Substitutions in a minibinder against arsenate reductase

The target was arsenate reductase, with the sequence: MSKKIIYFLCTGNSCRSQMAEGFGKHYLSDEWEVYSAGMEAHGLNPNAVKAMNEVGIDISDQTSDLIHIDLLNNADFVVTLCGDAADKCPLTPAHVKREHWGFDDPAKAEGTKEERWMVFQRVRDEIGARIKKFAETGE

The starting minibinder had the sequence: DDKNETRARVRLNDDVELTVKAKFDGDRVKVYIYDDDGDFISVIKVPLNSELTVLLEDGKLKVKAEGNKVTFESDKGYKVTITLKKQ

Predicted structure:
Amino acid sequence: MSKKIIYFLCTGNSCRSQMAEGFGKHYLSDEWEVYSAGMEAHGLNPNAVKAMNEVGIDISDQTSDLIHIDLLNNADFVVTLCGDAADKCPLTPAHVKREHWGFDDPAKAEGTKEERWMVFQRVRDEIGARIKKFAETGE
Amino acid sequence: DDKNETRARVRLNDDVELTVKAKFDGDRVKVYIYDDDGDFISVIKVPLNSELTVLLEDGKLKVKAEGNKVTFESDKGYKVTITLKKQ
């Protein structure tokens, strides 16, 4: 059987969707081809790479990219990770399942450098847990 | 000359200088960004004939792809253009 396609979207494709792609490839690759993109690609954030390395997942080869429309239209499942992406994602054909899994933007966290890093780690862990749940339960 | 076609150095601000590399990747330009020591900073794909802004810890780097040229401009006004090789 060919693998299904899951497409993780956020605004900048810098942090949340990159981490989701990393966890997706880690947990879902037996059944899914995993991609990510954004409405406004802003470059892969090195703090996302660092955060994922702490949990043993190397995302340094992933790229920040704008949505590819052909991939979006042929995806089986599209997951938006922020409200802005949920609102602005282009229309998809009826066969494309869409869900919203909202997470805080760790790059916009306020506070000291240490407090902002803790938000980054928290959001990483929340995304990882959500994707692991999907891998285990299908939802 | 060959460096000007695929890579260059661009100053982000008074304290930080980057190495940027670019190549064609289908209908996009893939841009790699490294620090002065050659360590990874970021990577982005920019559609041809468009402009995106890379957000970095120490500033912002605007990347404009036009034809076979890629222009990098920092938010402090430092600027470099590279010319990509023809396919």

All structures and binding outcomes described here were predicted by computation, and none was measured.

Trial 1 made R28F in the starting design, which served as the template, meaning the best design so far. The variant's predicted grip on the target was looser than before. Binder R28, on strand 3, had formed a salt bridge with target D65, and the variant could not be placed reliably. Phenylalanine carries no charge, so losing that pairing probably mattered in this template.

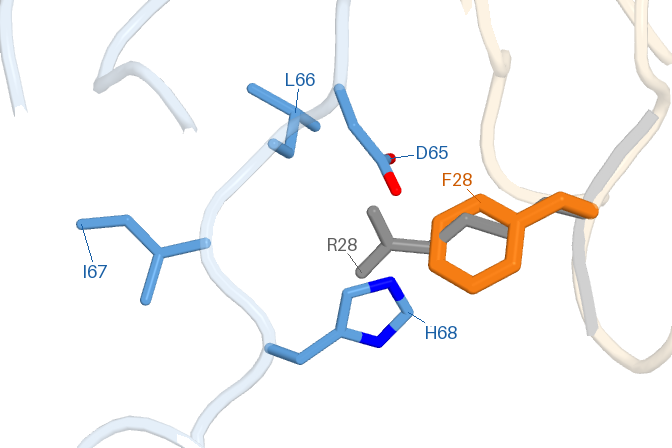
R28F laid onto the template's pose, with the old side chain in gray, the new one in orange, and target D65, L66, I67 and H68 in blue. Throughout, dashed lines are the polar contacts of just the one model drawn; the description keeps to bonds found in a majority of the models.

In trial 2, the L55M mutant looked about level with the template in predicted binding and was not kept. On binder strand 5, leucine and methionine both lay against target H42 and made a backbone-to-backbone hydrogen bond with it. Either hydrophobic side chain appeared able to cover the histidine.

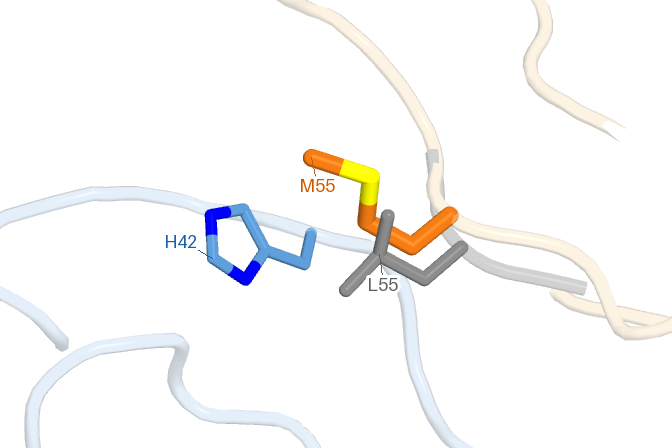
L55M beside target H42.

Trial 3 tested P47A, and there was reason to expect much weaker binding. Binder P47, on strand 4, had rested against target L66, whereas the variant had no dependable binding mode. Alanine offers less nonpolar surface and restrains the backbone less than proline, and either difference could have been responsible.

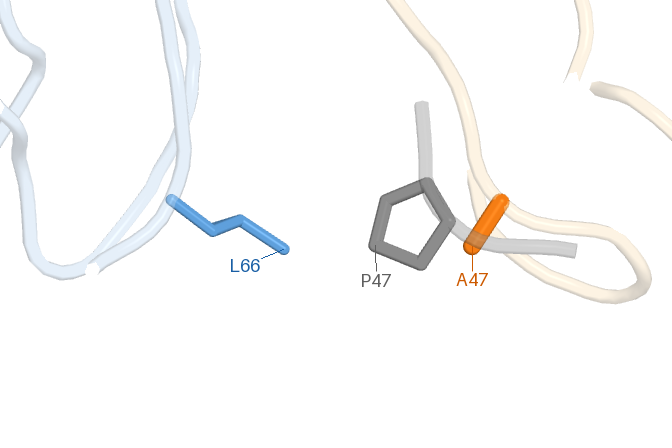
P47A beside target L66.

When L52Y+L55V was applied in trial 4, predicted binding went down sharply. Binder L52 had touched target L66 and binder L55 had touched target H42, but the variant's position was uncertain. Tyrosine may have been too bulky, or valine too short to cover the histidine; the trial did not separate the two.

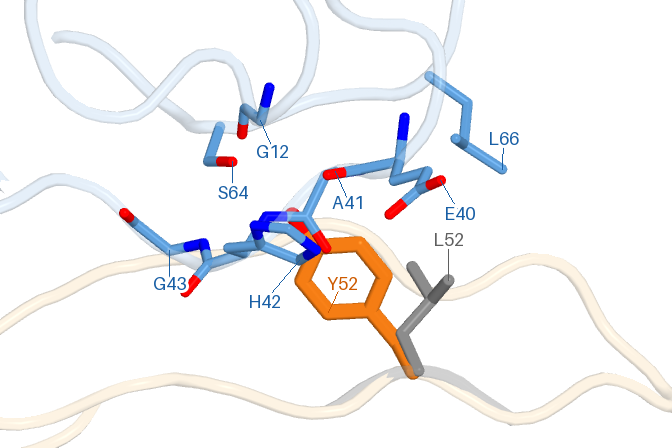
L52Y laid onto the template's pose, near target E40, A41, H42 and L66.

Carrying I41F+I44N in trial 5, the binder was predicted to be severely impaired relative to the template. Binder I41 had only grazed target L44 and P46, while binder I44 had nestled among target A41, H42, G43 and S64. No convincing complex emerged. A polar amide in that closely packed site was a plausible cause, although the larger ring at binder position 41 could have contributed.

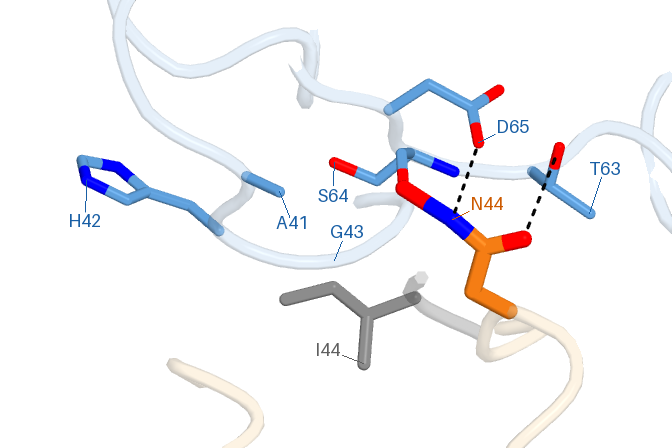
I44N among target A41, H42, G43 and S64.

Trial 6 introduced R28T+T53Q, and the variant's modelled grip was far looser than before. Its placement was unresolved. Threonine could not replace the salt bridge from binder R28 to target D65, which suggested the same liability as in trial 1. Binder T53 had made only marginal contact with target A41 and H42, and its share of the loss was unknown.

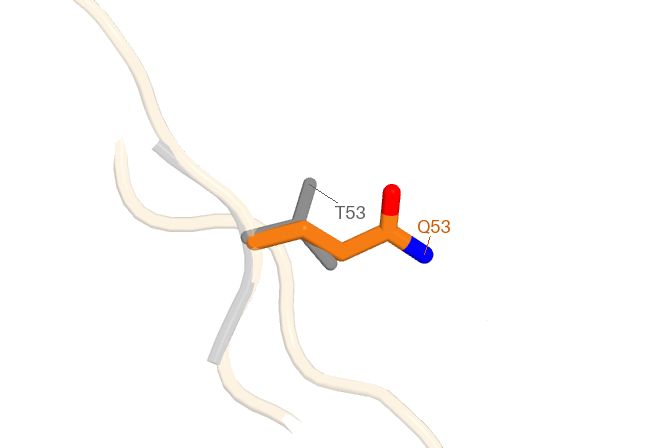
T53Q laid onto the template's pose, with no target residue near enough to draw.

In trial 7, the Y32R mutant looked like a large improvement in predicted binding and became the template. Neither tyrosine nor arginine at this position on binder strand 3 held a consistent contact with the target, so the contacts did not explain the gain.

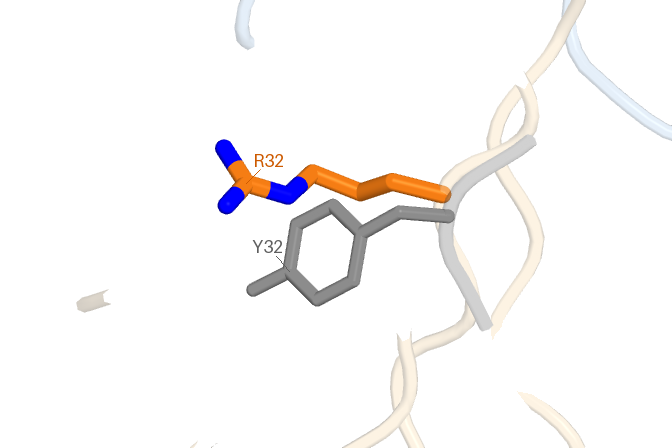
Y32R, with no target residue near enough to draw.

Trial 8 tested I44L+K45R, and there was reason to expect stronger binding. Both substitutions were carried forward. Binder R45 kept the backbone hydrogen bond to target S64 and formed a salt bridge with target D65, where lysine had simply lain against target T63 and D65. Leucine at binder position 44 touched only target S64, giving up A41, H42 and G43, and binder R28 lost contacts with target D65 and L66. Arginine's guanidinium group pairs well with a carboxylate and may have outweighed those losses, but neither substitution was tested alone.

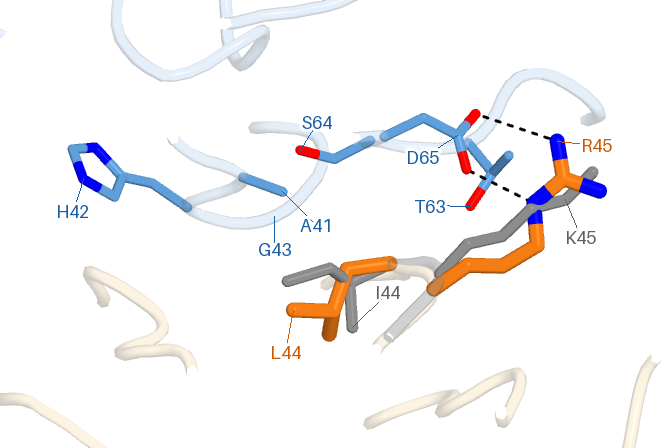
I44L+K45R with target A41, H42, G43, T63, S64 and D65.

When I41A+L44I was applied in trial 9, predicted binding went up, and the variant became the template. Restoring binder I44 recovered the packing against target A41, H42 and G43, suggesting that its branching fitted this loop better than leucine's. Binder A41, like the isoleucine before it, only skimmed target L44 and P46. Elsewhere, binder K30 gained contact with target T63, and binder V43 lost a backbone hydrogen bond to target S64. The gain could not be assigned to either substitution alone.

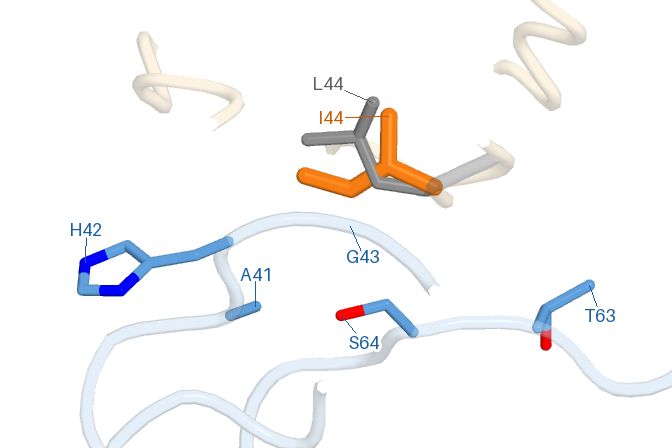
L44I with target A41, H42, G43, T63 and S64.

Carrying F40A+S42I in trial 10, the binder was greatly impaired in predicted binding and found no well-defined position on the target. Binder F40, in a loop, had covered a nonpolar patch formed by target L44, P46 and V49, and binder S42 had hydrogen-bonded to the backbone of target L44. The substitutions removed both the aromatic ring and the hydroxyl, and either loss could have been costly.

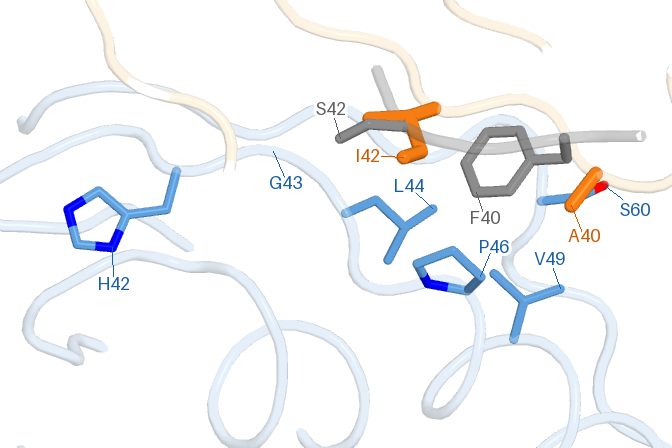
F40A+S42I with target H42, G43, L44, P46 and V49.

Trial 11 made I44N alone, and the variant's predicted grip was far looser than the template's. No reliable complex was obtained. Asparagine is close to isoleucine in size, so the site formed by target A41, H42, G43 and S64 appeared to need a nonpolar partner. This substitution could therefore have accounted for trial 5, although the template had since changed.

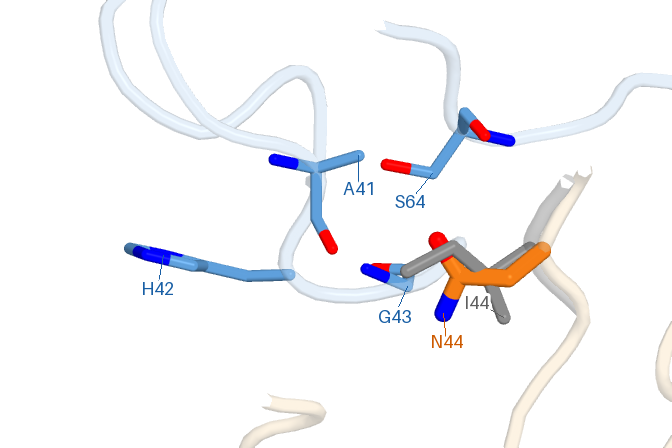
I44N beside target A41, H42, G43 and S64.

In trial 12, the R28E+A41V mutant looked like a wash in the predictions, and the template stayed as it was. Binder R28 had by then only brushed target L66 and H68. Glutamate hydrogen-bonded to target H68 but brought a like charge near target D65, effects that may have cancelled. With binder R45 now pairing with that aspartate, the arginine at position 28 had probably become dispensable. Binder V41 remained at the fringe of target L44 and P46.

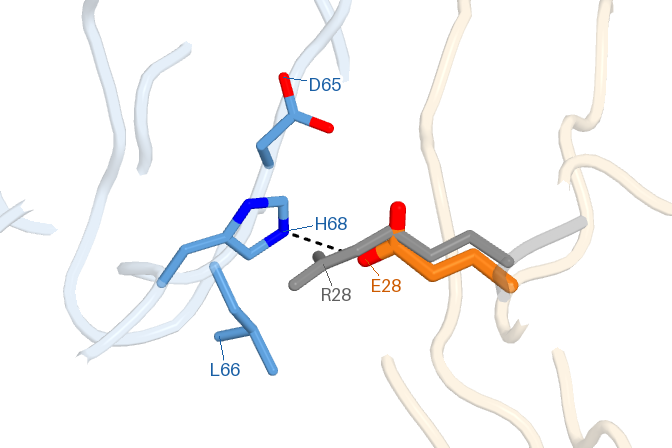
R28E with target D65, L66 and H68.

Trial 13 tested R45Q+L52D, and there was reason to expect far weaker binding. Binder R45 had hydrogen-bonded to target T63, paired with the backbone of target S64 and formed the salt bridge with target D65, while binder L52 had leaned on target L66. The variant could not be positioned with confidence. Glutamine lacked the charge for the bridge, and aspartate put a charge at a hydrophobic contact, so both were plausible causes.

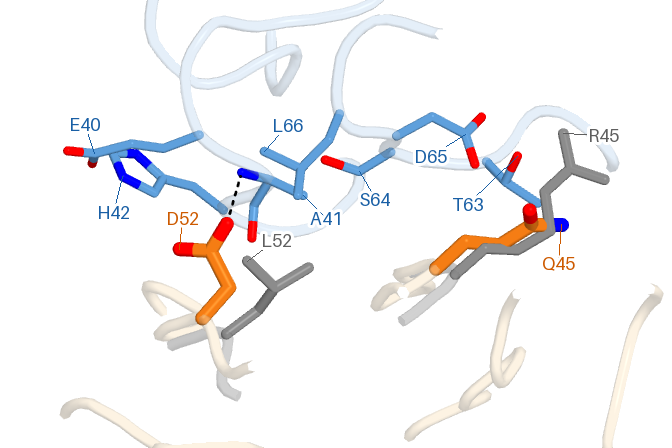
R45Q+L52D with target residues including T63, S64, D65 and L66.

When L52F+V54L was applied in trial 14, predicted binding fell steeply, leaving no trustworthy arrangement of the two chains. Binder L52 had met target L66, and binder V54 had scarcely reached target H42 and G43. Both replacements were hydrophobic but larger, which suggested crowding, either at the interface or within the binder.

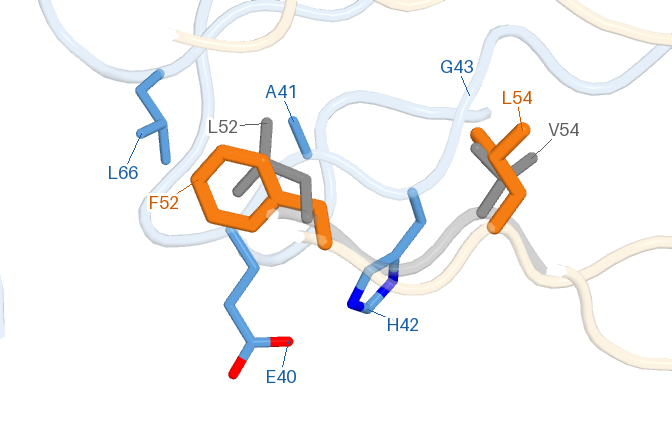
L52F+V54L with target E40, A41, H42, G43 and L66.

Carrying S42L+L52V in trial 15, the binder was predicted to bind much less well than the template, and its location on the target was unclear. Leucine could not reproduce the serine's hydrogen bond to the backbone of target L44, and valine may have fallen short of target L66. As in the earlier trials at these binder positions, the paired substitutions obscured the individual effects.

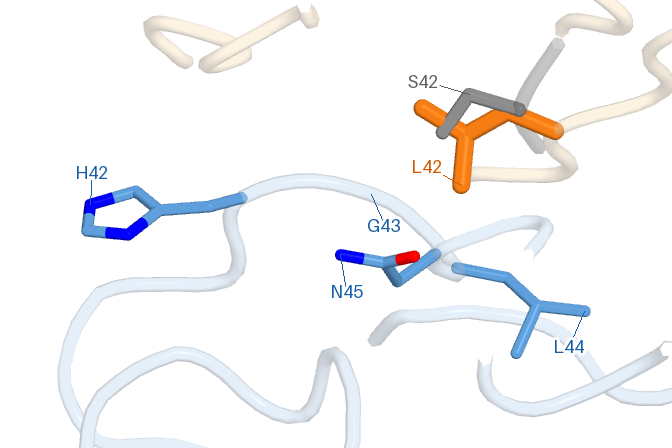
S42L laid onto the template's pose, near target H42, G43, L44 and N45.

Trial 16 introduced F40M+V54Y, and the variant's computed grip was much looser than before. No credible binding mode was found. Flexible methionine may have covered target L44, P46 and V49 less well than the ring of binder F40. Alternatively, tyrosine may have crowded binder position 54, which had also been enlarged in trial 14.

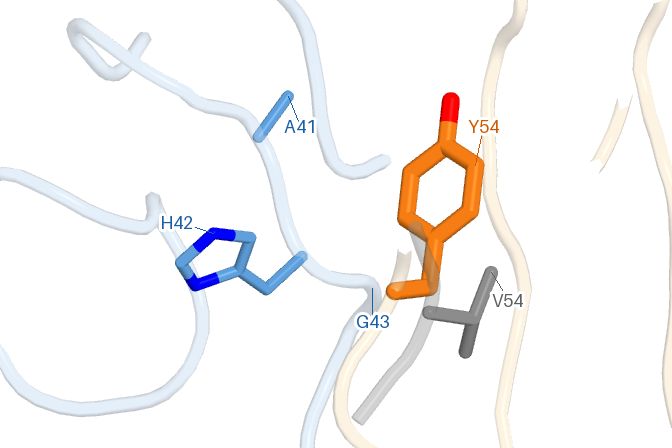
V54Y laid onto the template's pose, near target A41, H42 and G43.

In trial 17, the F40W+R45K mutant looked like a large step backward in predicted binding. Binder W40 touched target P46 but no longer L44 or V49, and binder V43 also lost its packing against target L44. Binder K45 kept the backbone bond to target S64 but lacked arginine's hydrogen bond to target T63 and salt bridge to target D65. Binder R28 took over that bridge and bonded to the backbone of target L66, and binder V43 regained its backbone bond to target S64. These gains apparently did not compensate, and the loss could have come from either substitution or both.

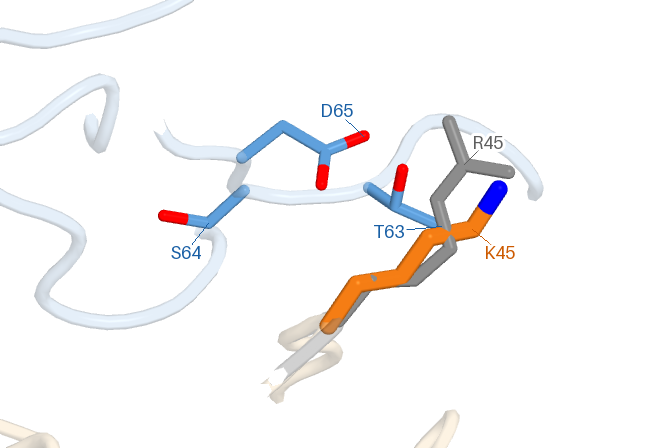
R45K with target T63, S64 and D65.

Trial 18 tested R28K, which was expected to make binding neither stronger nor weaker and was not kept. Arginine had made glancing contact with target L66 and H68, and lysine did the same with target D65 and H68. This supported the inference that binder position 28 was peripheral while binder R45 held the salt bridge.

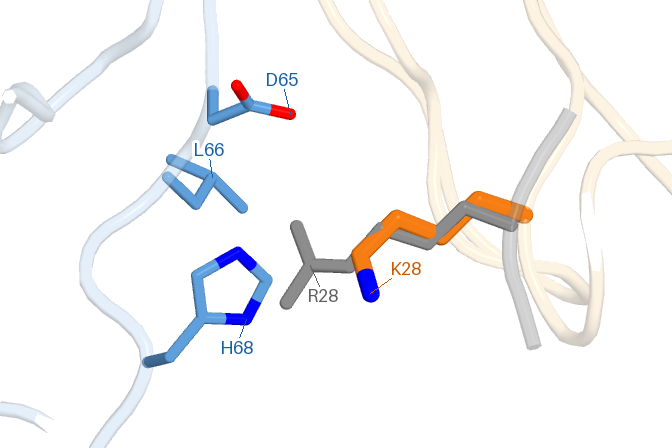
R28K with target D65, L66 and H68.

When V43A+L55F was applied in trial 19, predicted binding went up, and both substitutions were kept. Binder A43 gave up packing against target L44 but retained the backbone hydrogen bond to it, still touched target T63, and added a backbone bond to target S64. Binder F55 preserved both the packing and the backbone bond with target H42, while binder I44 lost contact with target H42 and G43. The smaller alanine may have let the backbones approach more closely, or the phenyl ring may have suited the histidine better; the trial did not distinguish these.

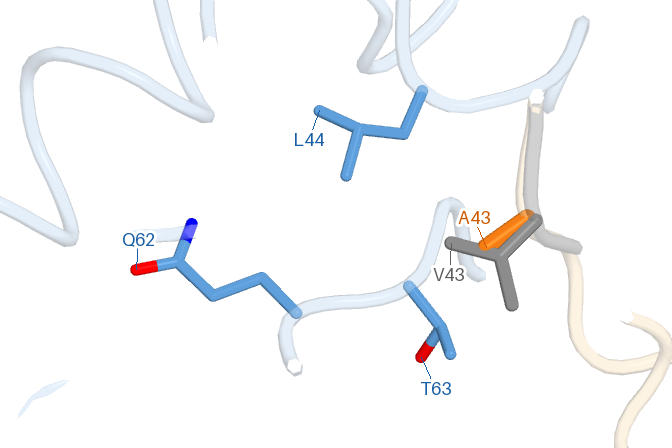
V43A with target L44, Q62 and T63.

The best design overall was that of trial 19, which differed from the start by Y32R+I41A+V43A+K45R+L55F. It was predicted to bind far better than the start, and its interface was modelled with confidence. Its sequence was: DDKNETRARVRLNDDVELTVKAKFDGDRVKVRIYDDDGDFASAIRVPLNSELTVFLEDGKLKVKAEGNKVTFESDKGYKVTITLKKQ

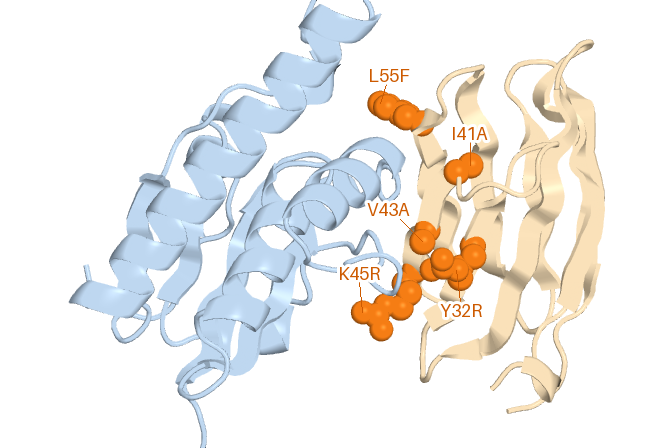
The whole final complex, with the target in pale blue, the binder in pale orange and the side chains that differ from the start as orange spheres.

Taken together, the predictions favored a binder whose strands hydrogen-bonded to the backbone of the target's loops: binder position 43 to target L44 and S64, position 45 to target S64, and position 55 to target H42. Among the side chains, they favored isoleucine at binder position 44 against target A41 and S64, and proline at 47 against target L66, each supported by a single substitution. Arginine at binder position 32 was also strongly favored on its own. It bonded to the backbone of target S60 in the final model, although that contact was not evident when it was introduced.

Paired substitutions gave less direct support for the rest. In the binder, the predictions favored phenylalanine at 40 over target L44, P46 and V49, a small hydroxyl side chain at 42 for the backbone of target L44, arginine at 45 for target T63 and D65, and leucine at 52 against target L66. Alanine at binder position 43 was favored together with phenylalanine at 55. Binder position 41 appeared to accept small nonpolar residues, and position 28 tolerated either charge once R45 was present. The changes to avoid were asparagine at binder position 44 and alanine in place of P47 and, less certainly, replacing binder F40, S42, R45 or L52, or enlarging V54.